# Interface edits in a minibinder against a PadR family regulator

The starting design was a helical minibinder of 92 residues that sat against a PadR family transcriptional regulator from the TACK group, mainly through its third and fourth helices. All structures and changes in binding were computational predictions, and none was checked by experiment.

Target sequence: MSAAYRRLIRKLTVENLWLYVLSLLKREPLYGYEVGEKIKKNFGFKPGKVTCYIVLHKLESEGLISSKHSPEKTRNTRSLGPQRKYYVLTAKGEKALERAKSFLKKLSQEL

Starting binder sequence: MSPEERAAEFKRLASEILDESENFDEFGRKVLEIFGDNPEGRQLAEIGLGAKSEGEYDSEEEREEGEEEFEEEKDVLQEFIDEAAEEIIENQ

The predicted pose of the binder on its target:
């Protein structure tokens, strides 16, 4: 496998992890700790835990996702409430994902 | 303190904590202790504490795995520290 191809795969997977995060959140809300394993299960590569949390942070600051707290986990683990955040896709995030998918489809047809 | 001085201090101290720490939990707790009153510091601490393994303190095997994961992602954390320092300047 060529170095150029490996660079392409890295650029399209881990370096653009937001695509995969938004795709998963379009299907269901997720806790932050679930994201890495869900990406591995559904897309076949495993991102690092820090990378996942950094991506979640950036997506939230851009308004593409939003965090919520689990009332049951907050009540049962009161001292750990903020650590039990889950994320949902916003309308802005859904539009961003749709735009990216359209761009990638067009790009692949024109290459 | 100017935004540039705050950014330089944040970068220096957060990088020092990163180099000295052996795992995500130690990193996150030290960052929170020093930068807990700082929005950028709280974000960095939350990333470290969120990345720790749920079983990190249950067995030696799980602890060693968590430390290995931490070492593997030090460069990613350092990149985030650098970006956060730049945001301190840009958000003024």
């Amino acid at each position: 496998m060529s170095a150029a191809y490996r660079r392409l795969i890295r650029k399209l997977t881990v370096e653009n992890l937001w695509l995969y995060v938004l795709s998963l959140l379009k299907r269901e809300p997720l806790y932050g700790y679930e994201v890495g394993e869900k990406i591995k299960k559904n897309f076949g590569f495993k991102p690092g835990k820090v990378t996942c949390y950094i991506v979640l942070h950036k997506l939230e600051s851009e308004g593409l996702i939003s965090s919520k707290h689990s009332p049951e986990k907050t009540r049962n683990t009161r001292s750990l409430g903020p650590q039990r955040k889950y994320y949902v896709l916003t309308a802005k995030g859904e539009k961003a994902l749709e735009r990216a998918k359209s761009f990638l489809k067009k790009l692949s047809q024109e290459l | 303190m100017s935004p540039e001085e705050r950014a330089a201090e944040f970068k220096r101290l957060a990088s020092e904590i990163l180099d000295e720490s052996e795992n995500f939990d130690e990193f996150g707790r030290k960052v929170l202790e020093i930068f807990g009153d700082n929005p950028e510091g709280r974000q960095l601490a939350e990333i470290g504490l969120g990345a720790k393994s749920e079983g990190e303190y249950d067995s030696e095997e799980e602890r060693e795995e968590g430390e290995e994961e931490f070492e593997e992602e030090k460069d990613v954390l350092q990149e985030f520290i650098d970006e956060a320092a730049e945001e301190i300047i840009e958000n003024q």

Binder Phe24, Ile47, Val76 and Leu77 gathered around target Val50. Ile47 also lay against target Tyr53 and Ile54, and binder Phe80 covered target Ile54 and His57. Binder Glu73 hydrogen-bonded to the target backbone from Lys49 to Thr51, while binder Glu46, Glu69 and Glu83 formed salt bridges with target Lys85, Lys49 and Lys58, respectively. Each round edited the incumbent, the best binder up to that point.

## Round 1: Gln43 to Glu and Ile47 to Gln

The binder with Gln43 to Glu and Ile47 to Gln was predicted to underperform the starting design, which remained the incumbent. In helix 3, Gln43 had hydrogen-bonded to target His57, and Ile47 had rested on target Val50, Tyr53 and Ile54. The variant could not be placed reliably. A polar amide probably suited that nonpolar patch poorly, although the edits were not separated.

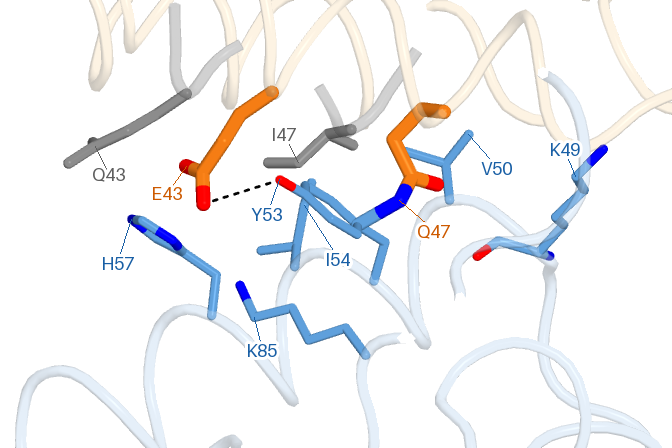
Ile47 to Gln and Gln43 to Glu, with old side chains in gray, new ones in orange, and target residues including Val50, Tyr53, Ile54 and His57 in blue. These views use one predicted model apiece and draw its polar contacts as dashes; the text follows the consensus of the predictions, so the two can differ.

## Round 2: Lys52 to Ser and Ser53 to Glu

Given Lys52 to Ser and Ser53 to Glu, the variant was expected to surpass the incumbent, and both edits were kept. Binder Ser53 had grazed target Lys49. Afterward the pose shifted, and neither helix 3 position held a stable contact. The more negative charge may have suited a site bordered by lysines.

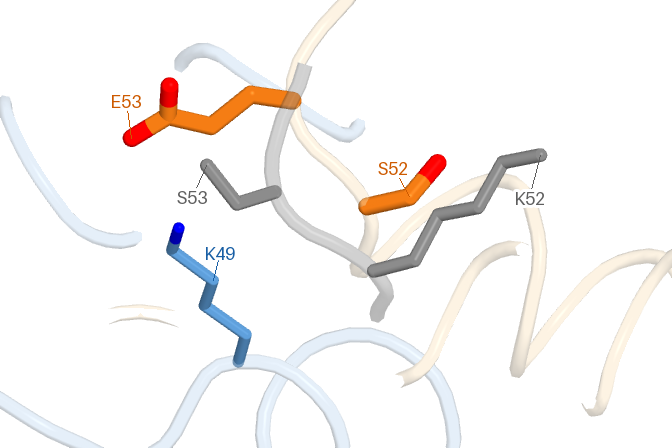
Ser53 to Glu and Lys52 to Ser, with target Lys49.

## Round 3: Gly55 to Gln

Gly55 to Gln appeared to have no effect on predicted binding and was not retained. Neither residue at this helix 3 position consistently reached the target.

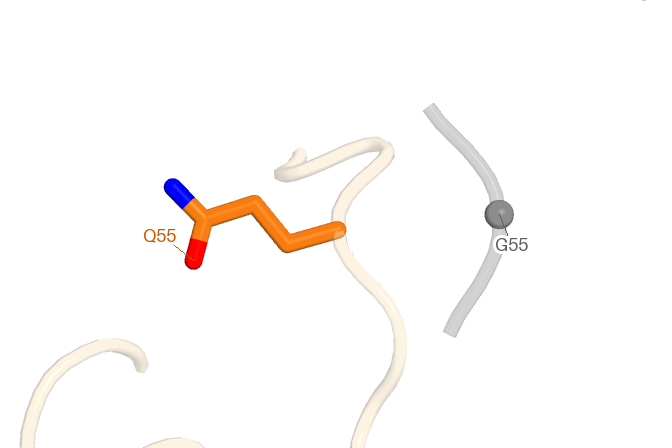
Gly55 to Gln, with the old binder overlaid on the new pose and no target residue near enough to draw.

## Round 4: Glu54 to Gln

Following Glu54 to Gln, the binder was predicted to bind about as tightly as the incumbent, which stayed in place. A marginal contact with target Tyr33 disappeared, suggesting that it contributed little at this stage.

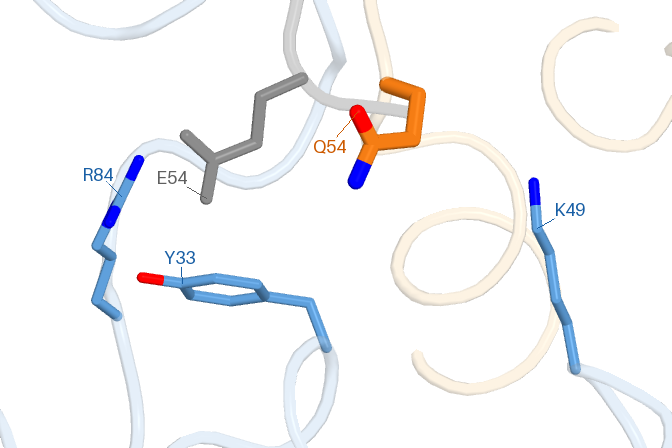
Glu54 to Gln, with target Tyr33, Lys49 and Arg84.

## Round 5: Ile47 to Arg

When introduced alone, Ile47 to Arg severely impaired modelled binding and was discarded. Isoleucine had fitted against target Val50, Tyr53 and Ile54, whereas the arginine variant had no dependable placement. Burying a long, charged side chain in that patch was probably costly in both space and lost hydration.

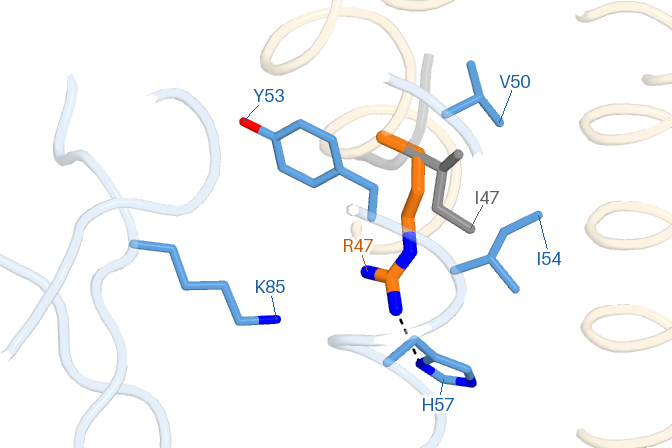
Ile47 to Arg, with target Val50, Tyr53, Ile54, His57 and Lys85.

## Round 6: Phe24 to His and Ile47 to Arg

The binder with Phe24 to His and Ile47 to Arg was predicted to underperform the incumbent by a wide margin, and neither edit was kept. Both original residues had touched target Val50, Phe24 from helix 2, and the new pose was uncertain. Arginine alone had already produced a large loss, so the effect of histidine remained unknown.

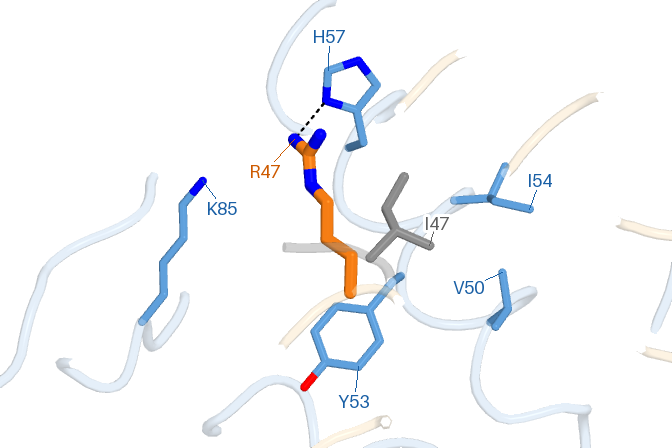
Ile47 to Arg, with target residues including Val50, Tyr53 and Ile54.

## Round 7: Leu77 to Phe

Given Leu77 to Phe, the variant was expected to fall short of the incumbent and was set aside. This helix 4 position still met target Val50, but binder Ile47 no longer did. The bulkier ring may have crowded a cluster in which leucine already fitted.

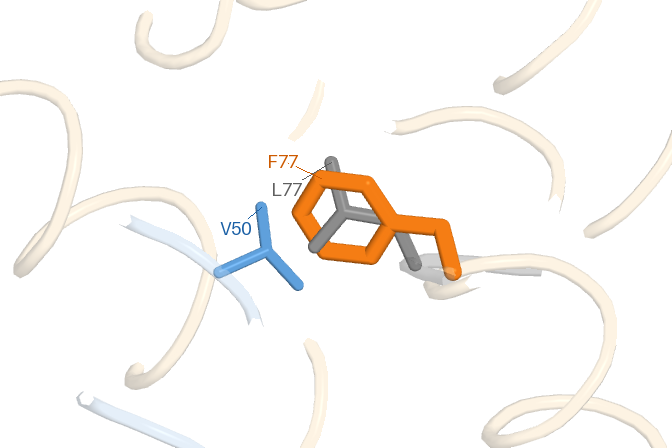
Leu77 to Phe, with target Val50.

## Round 8: Ile34 to Thr and Gln43 to Ala

Ile34 to Thr and Gln43 to Ala together appeared to improve predicted binding and were carried forward. Binder position 34, in helix 2, had no lasting target contact in either form. Gln43 had leaned on and hydrogen-bonded to target His57, which Ala43 only brushed. That hydrogen bond therefore seemed dispensable, but the contacts did not explain the gain or assign it to either edit.

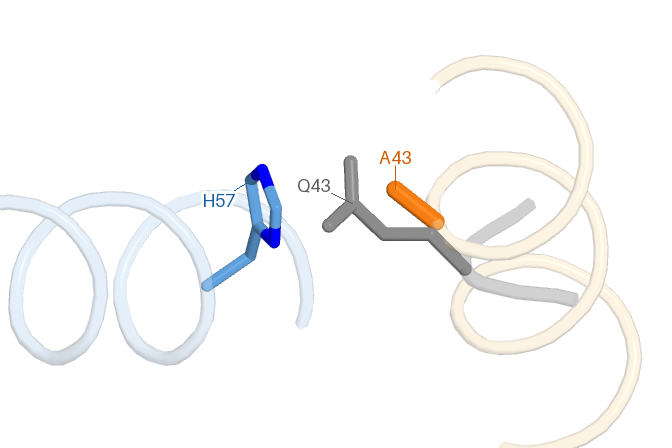
Gln43 to Ala, with target His57.

## Round 9: Gly48 to Ala

Following Gly48 to Ala, the binder was predicted to bind more tightly and became the incumbent. Neither residue engaged the target steadily, but neighboring binder Ile47 gained a contact with target His57. Alanine favors helices more than glycine does and may have steadied helix 3 beside this anchor.

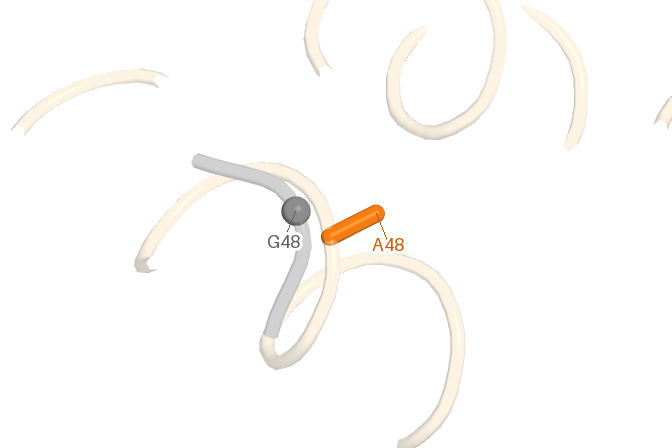
Gly48 to Ala, with no target residue close enough to show.

## Round 10: Leu13 to Glu and Gly50 to Ala

When introduced together, Leu13 to Glu and Gly50 to Ala improved computed binding, and both were adopted. Binder position 13, in helix 1, stayed out of the interface. Gly50 had only skimmed target Tyr53, whereas Ala50 packed against it, although binder Ala51 lost its contact with target Lys49. A methyl group against the aromatic side chain was a plausible source of the gain, but that edit was not tested alone.

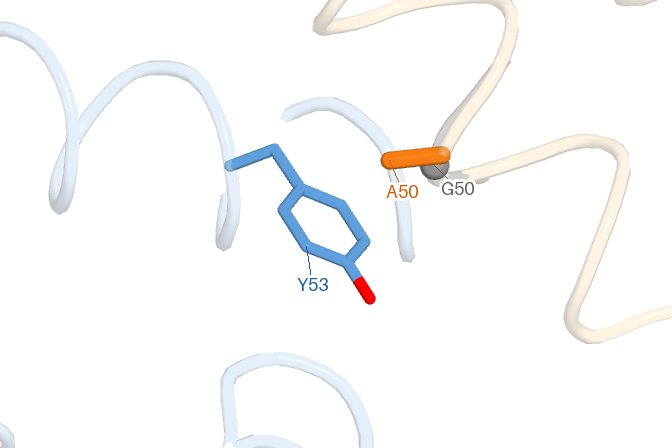
Gly50 to Ala, with target Tyr53.

## Round 11: Phe35 to Leu and Glu56 to Pro

The binder with Phe35 to Leu and Glu56 to Pro was predicted to roughly match the incumbent and did not replace it. Position 35 lay in binder helix 2 and position 56 in a loop, both without persistent target contacts before or after.

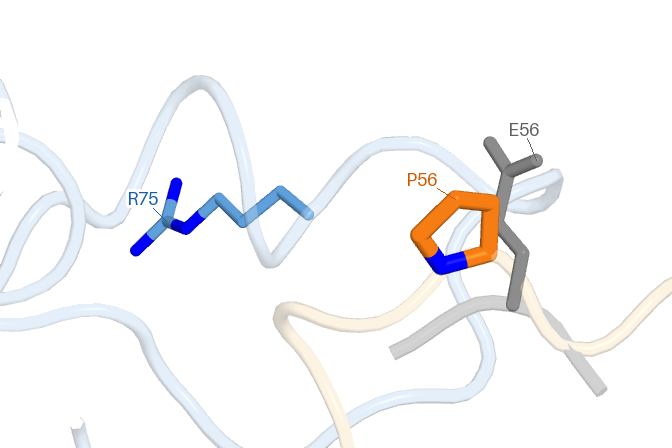
Glu56 to Pro, with target Arg75.

## Round 12: Glu40 to Gln

Given Glu40 to Gln, the variant was expected to about equal the incumbent and was not kept. The edit removed a charge from helix 3 at a position where neither side chain maintained contact with the target.

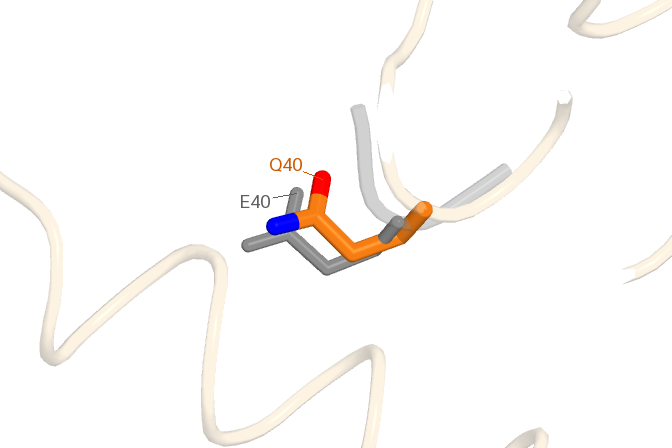
Glu40 to Gln, with no target residue within drawing range.

## Round 13: Glu40 to Gln and Glu56 to Pro

Glu40 to Gln combined with Glu56 to Pro appeared to leave modelled binding essentially unchanged, and the incumbent stood. Neither site had or acquired a stable target contact. Losing both acids without evident cost argued against net charge alone governing the predictions.

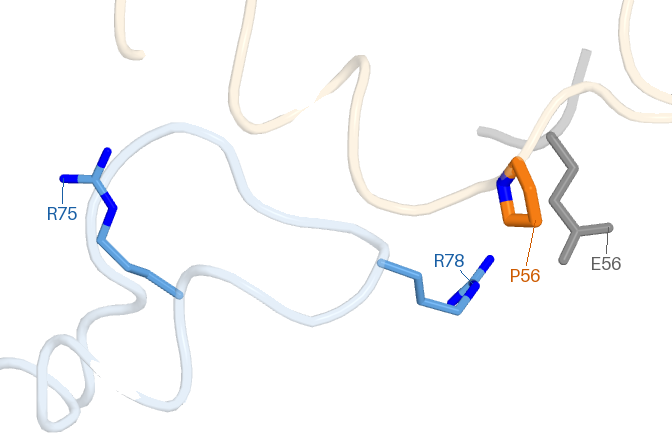
Glu56 to Pro, with target Arg75 and Arg78.

## Round 14: Ala43 to Pro and Glu73 to Val

Following Ala43 to Pro and Glu73 to Val, the binder was predicted to bind far less tightly, and the pair was dropped. From helix 4, Glu73 had lain against target Gly48 and Val50 and hydrogen-bonded to the backbone of target Lys49, Val50 and Thr51, as well as to the Thr51 side chain. Val73 preserved none of this. A carboxylate can accept hydrogen bonds from backbone amides and a hydroxyl, so its removal was the likely cause. Pro43 made fuller contact with target His57 than alanine had, but may also have strained helix 3.

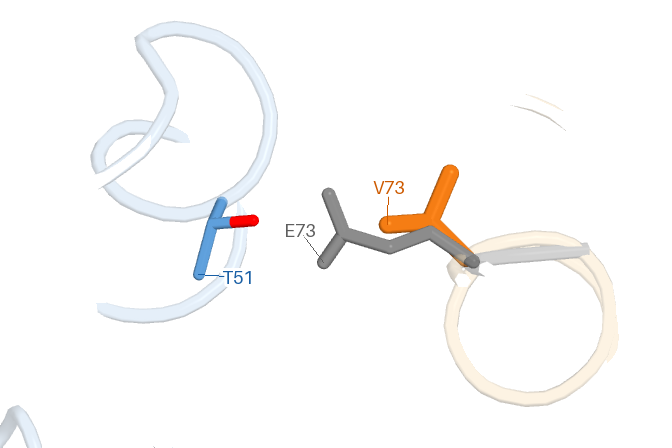
Glu73 to Val, with target Thr51 and the old binder overlaid on the new pose.

## Round 15: Ala50 to Ser and Phe80 to Leu

When introduced together, Ala50 to Ser and Phe80 to Leu impaired predicted binding and were rejected. Ser50 still met target Tyr53, while Leu80, in helix 4, kept target Ile54 but lost His57. Binder Glu46 gained a salt bridge with target Lys85, and binder Glu69 gained packing against target Lys49, without offsetting the loss. Either the shorter reach of leucine or the polarity of serine could have been responsible.

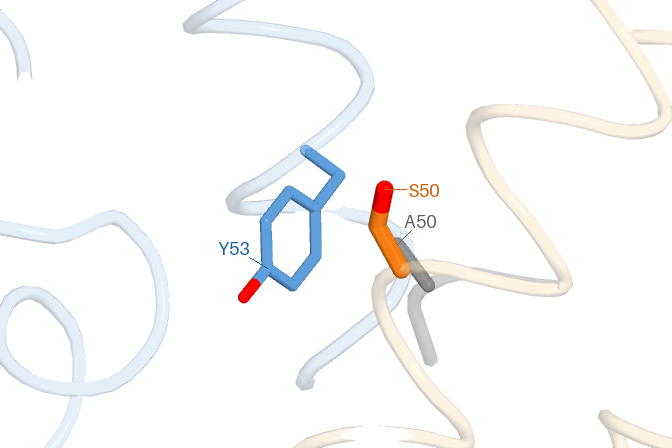
Ala50 to Ser, with target Tyr53.

## Round 16: Ala84 to Leu

The binder with Ala84 to Leu was predicted to outbind the incumbent and replaced it. Alanine at this helix 4 position had made no regular target contact, whereas leucine lightly touched target His57. It may have extended the nonpolar surface one turn from binder Phe80, though so faint a contact explained the gain only partly.

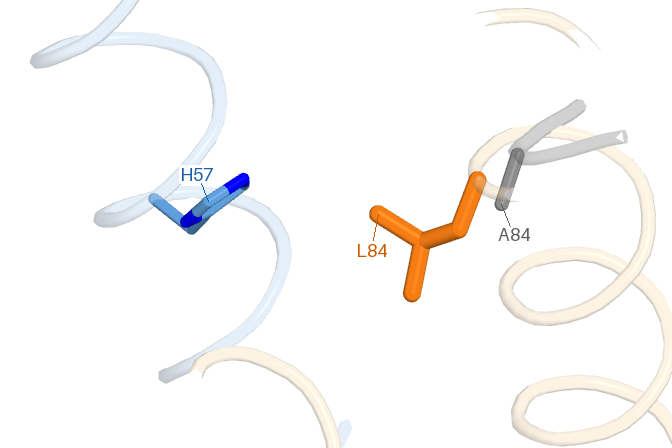
Ala84 to Leu, with target His57.

## The resulting design and the target's preferences

The round 16 design was the best overall and was predicted to bind far better than the start. It carried Leu13 to Glu, Ile34 to Thr, Gln43 to Ala, Gly48 to Ala, Gly50 to Ala, Lys52 to Ser, Ser53 to Glu and Ala84 to Leu.

Final binder sequence: MSPEERAAEFKREASEILDESENFDEFGRKVLETFGDNPEGRALAEIALAASEEGEYDSEEEREEGEEEFEEEKDVLQEFIDELAEEIIENQ

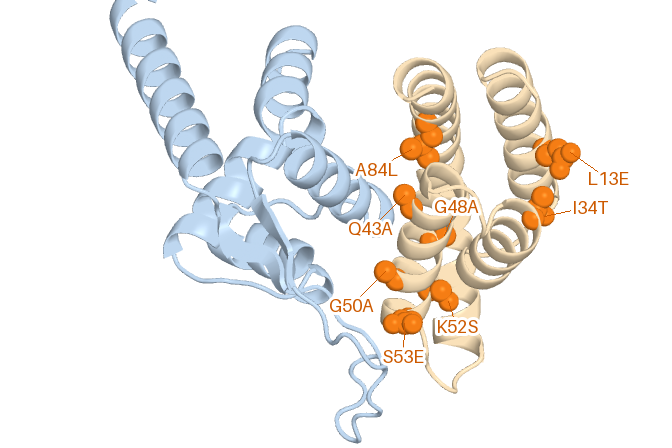
The whole final complex, with the target in pale blue, the binder in pale orange and side chains that differ from the start as orange spheres.

The predictions favored a closely fitted nonpolar face over target Val50, Tyr53, Ile54 and His57. Binder Ile47 spanned that patch, Phe24 and Leu77 flanked target Val50, and the aromatic Phe80 covered target Ile54, His57 and Lys58. Alanine at binder position 48 and leucine at 84 each helped individually, while alanines at 43 and 50 belonged to favorable pairs of edits.

Around this face, the favored design placed acidic side chains opposite specific partners. Binder Glu73 held the target backbone from Lys49 to Thr51, and binder Glu69 and Glu83, neither of them varied, paired with target Lys49 and Lys58. Binder Glu54, peripheral when tested, ended up against target Tyr33, Lys49 and Tyr53, with a hydrogen bond to Tyr53.

The predictions argued against a charged, and probably any polar, residue at binder position 47, and against a bulky ring at 77. With less certainty, because those edits came in pairs, they also argued against giving up the carboxylate at 73 or the aromatic ring at 80.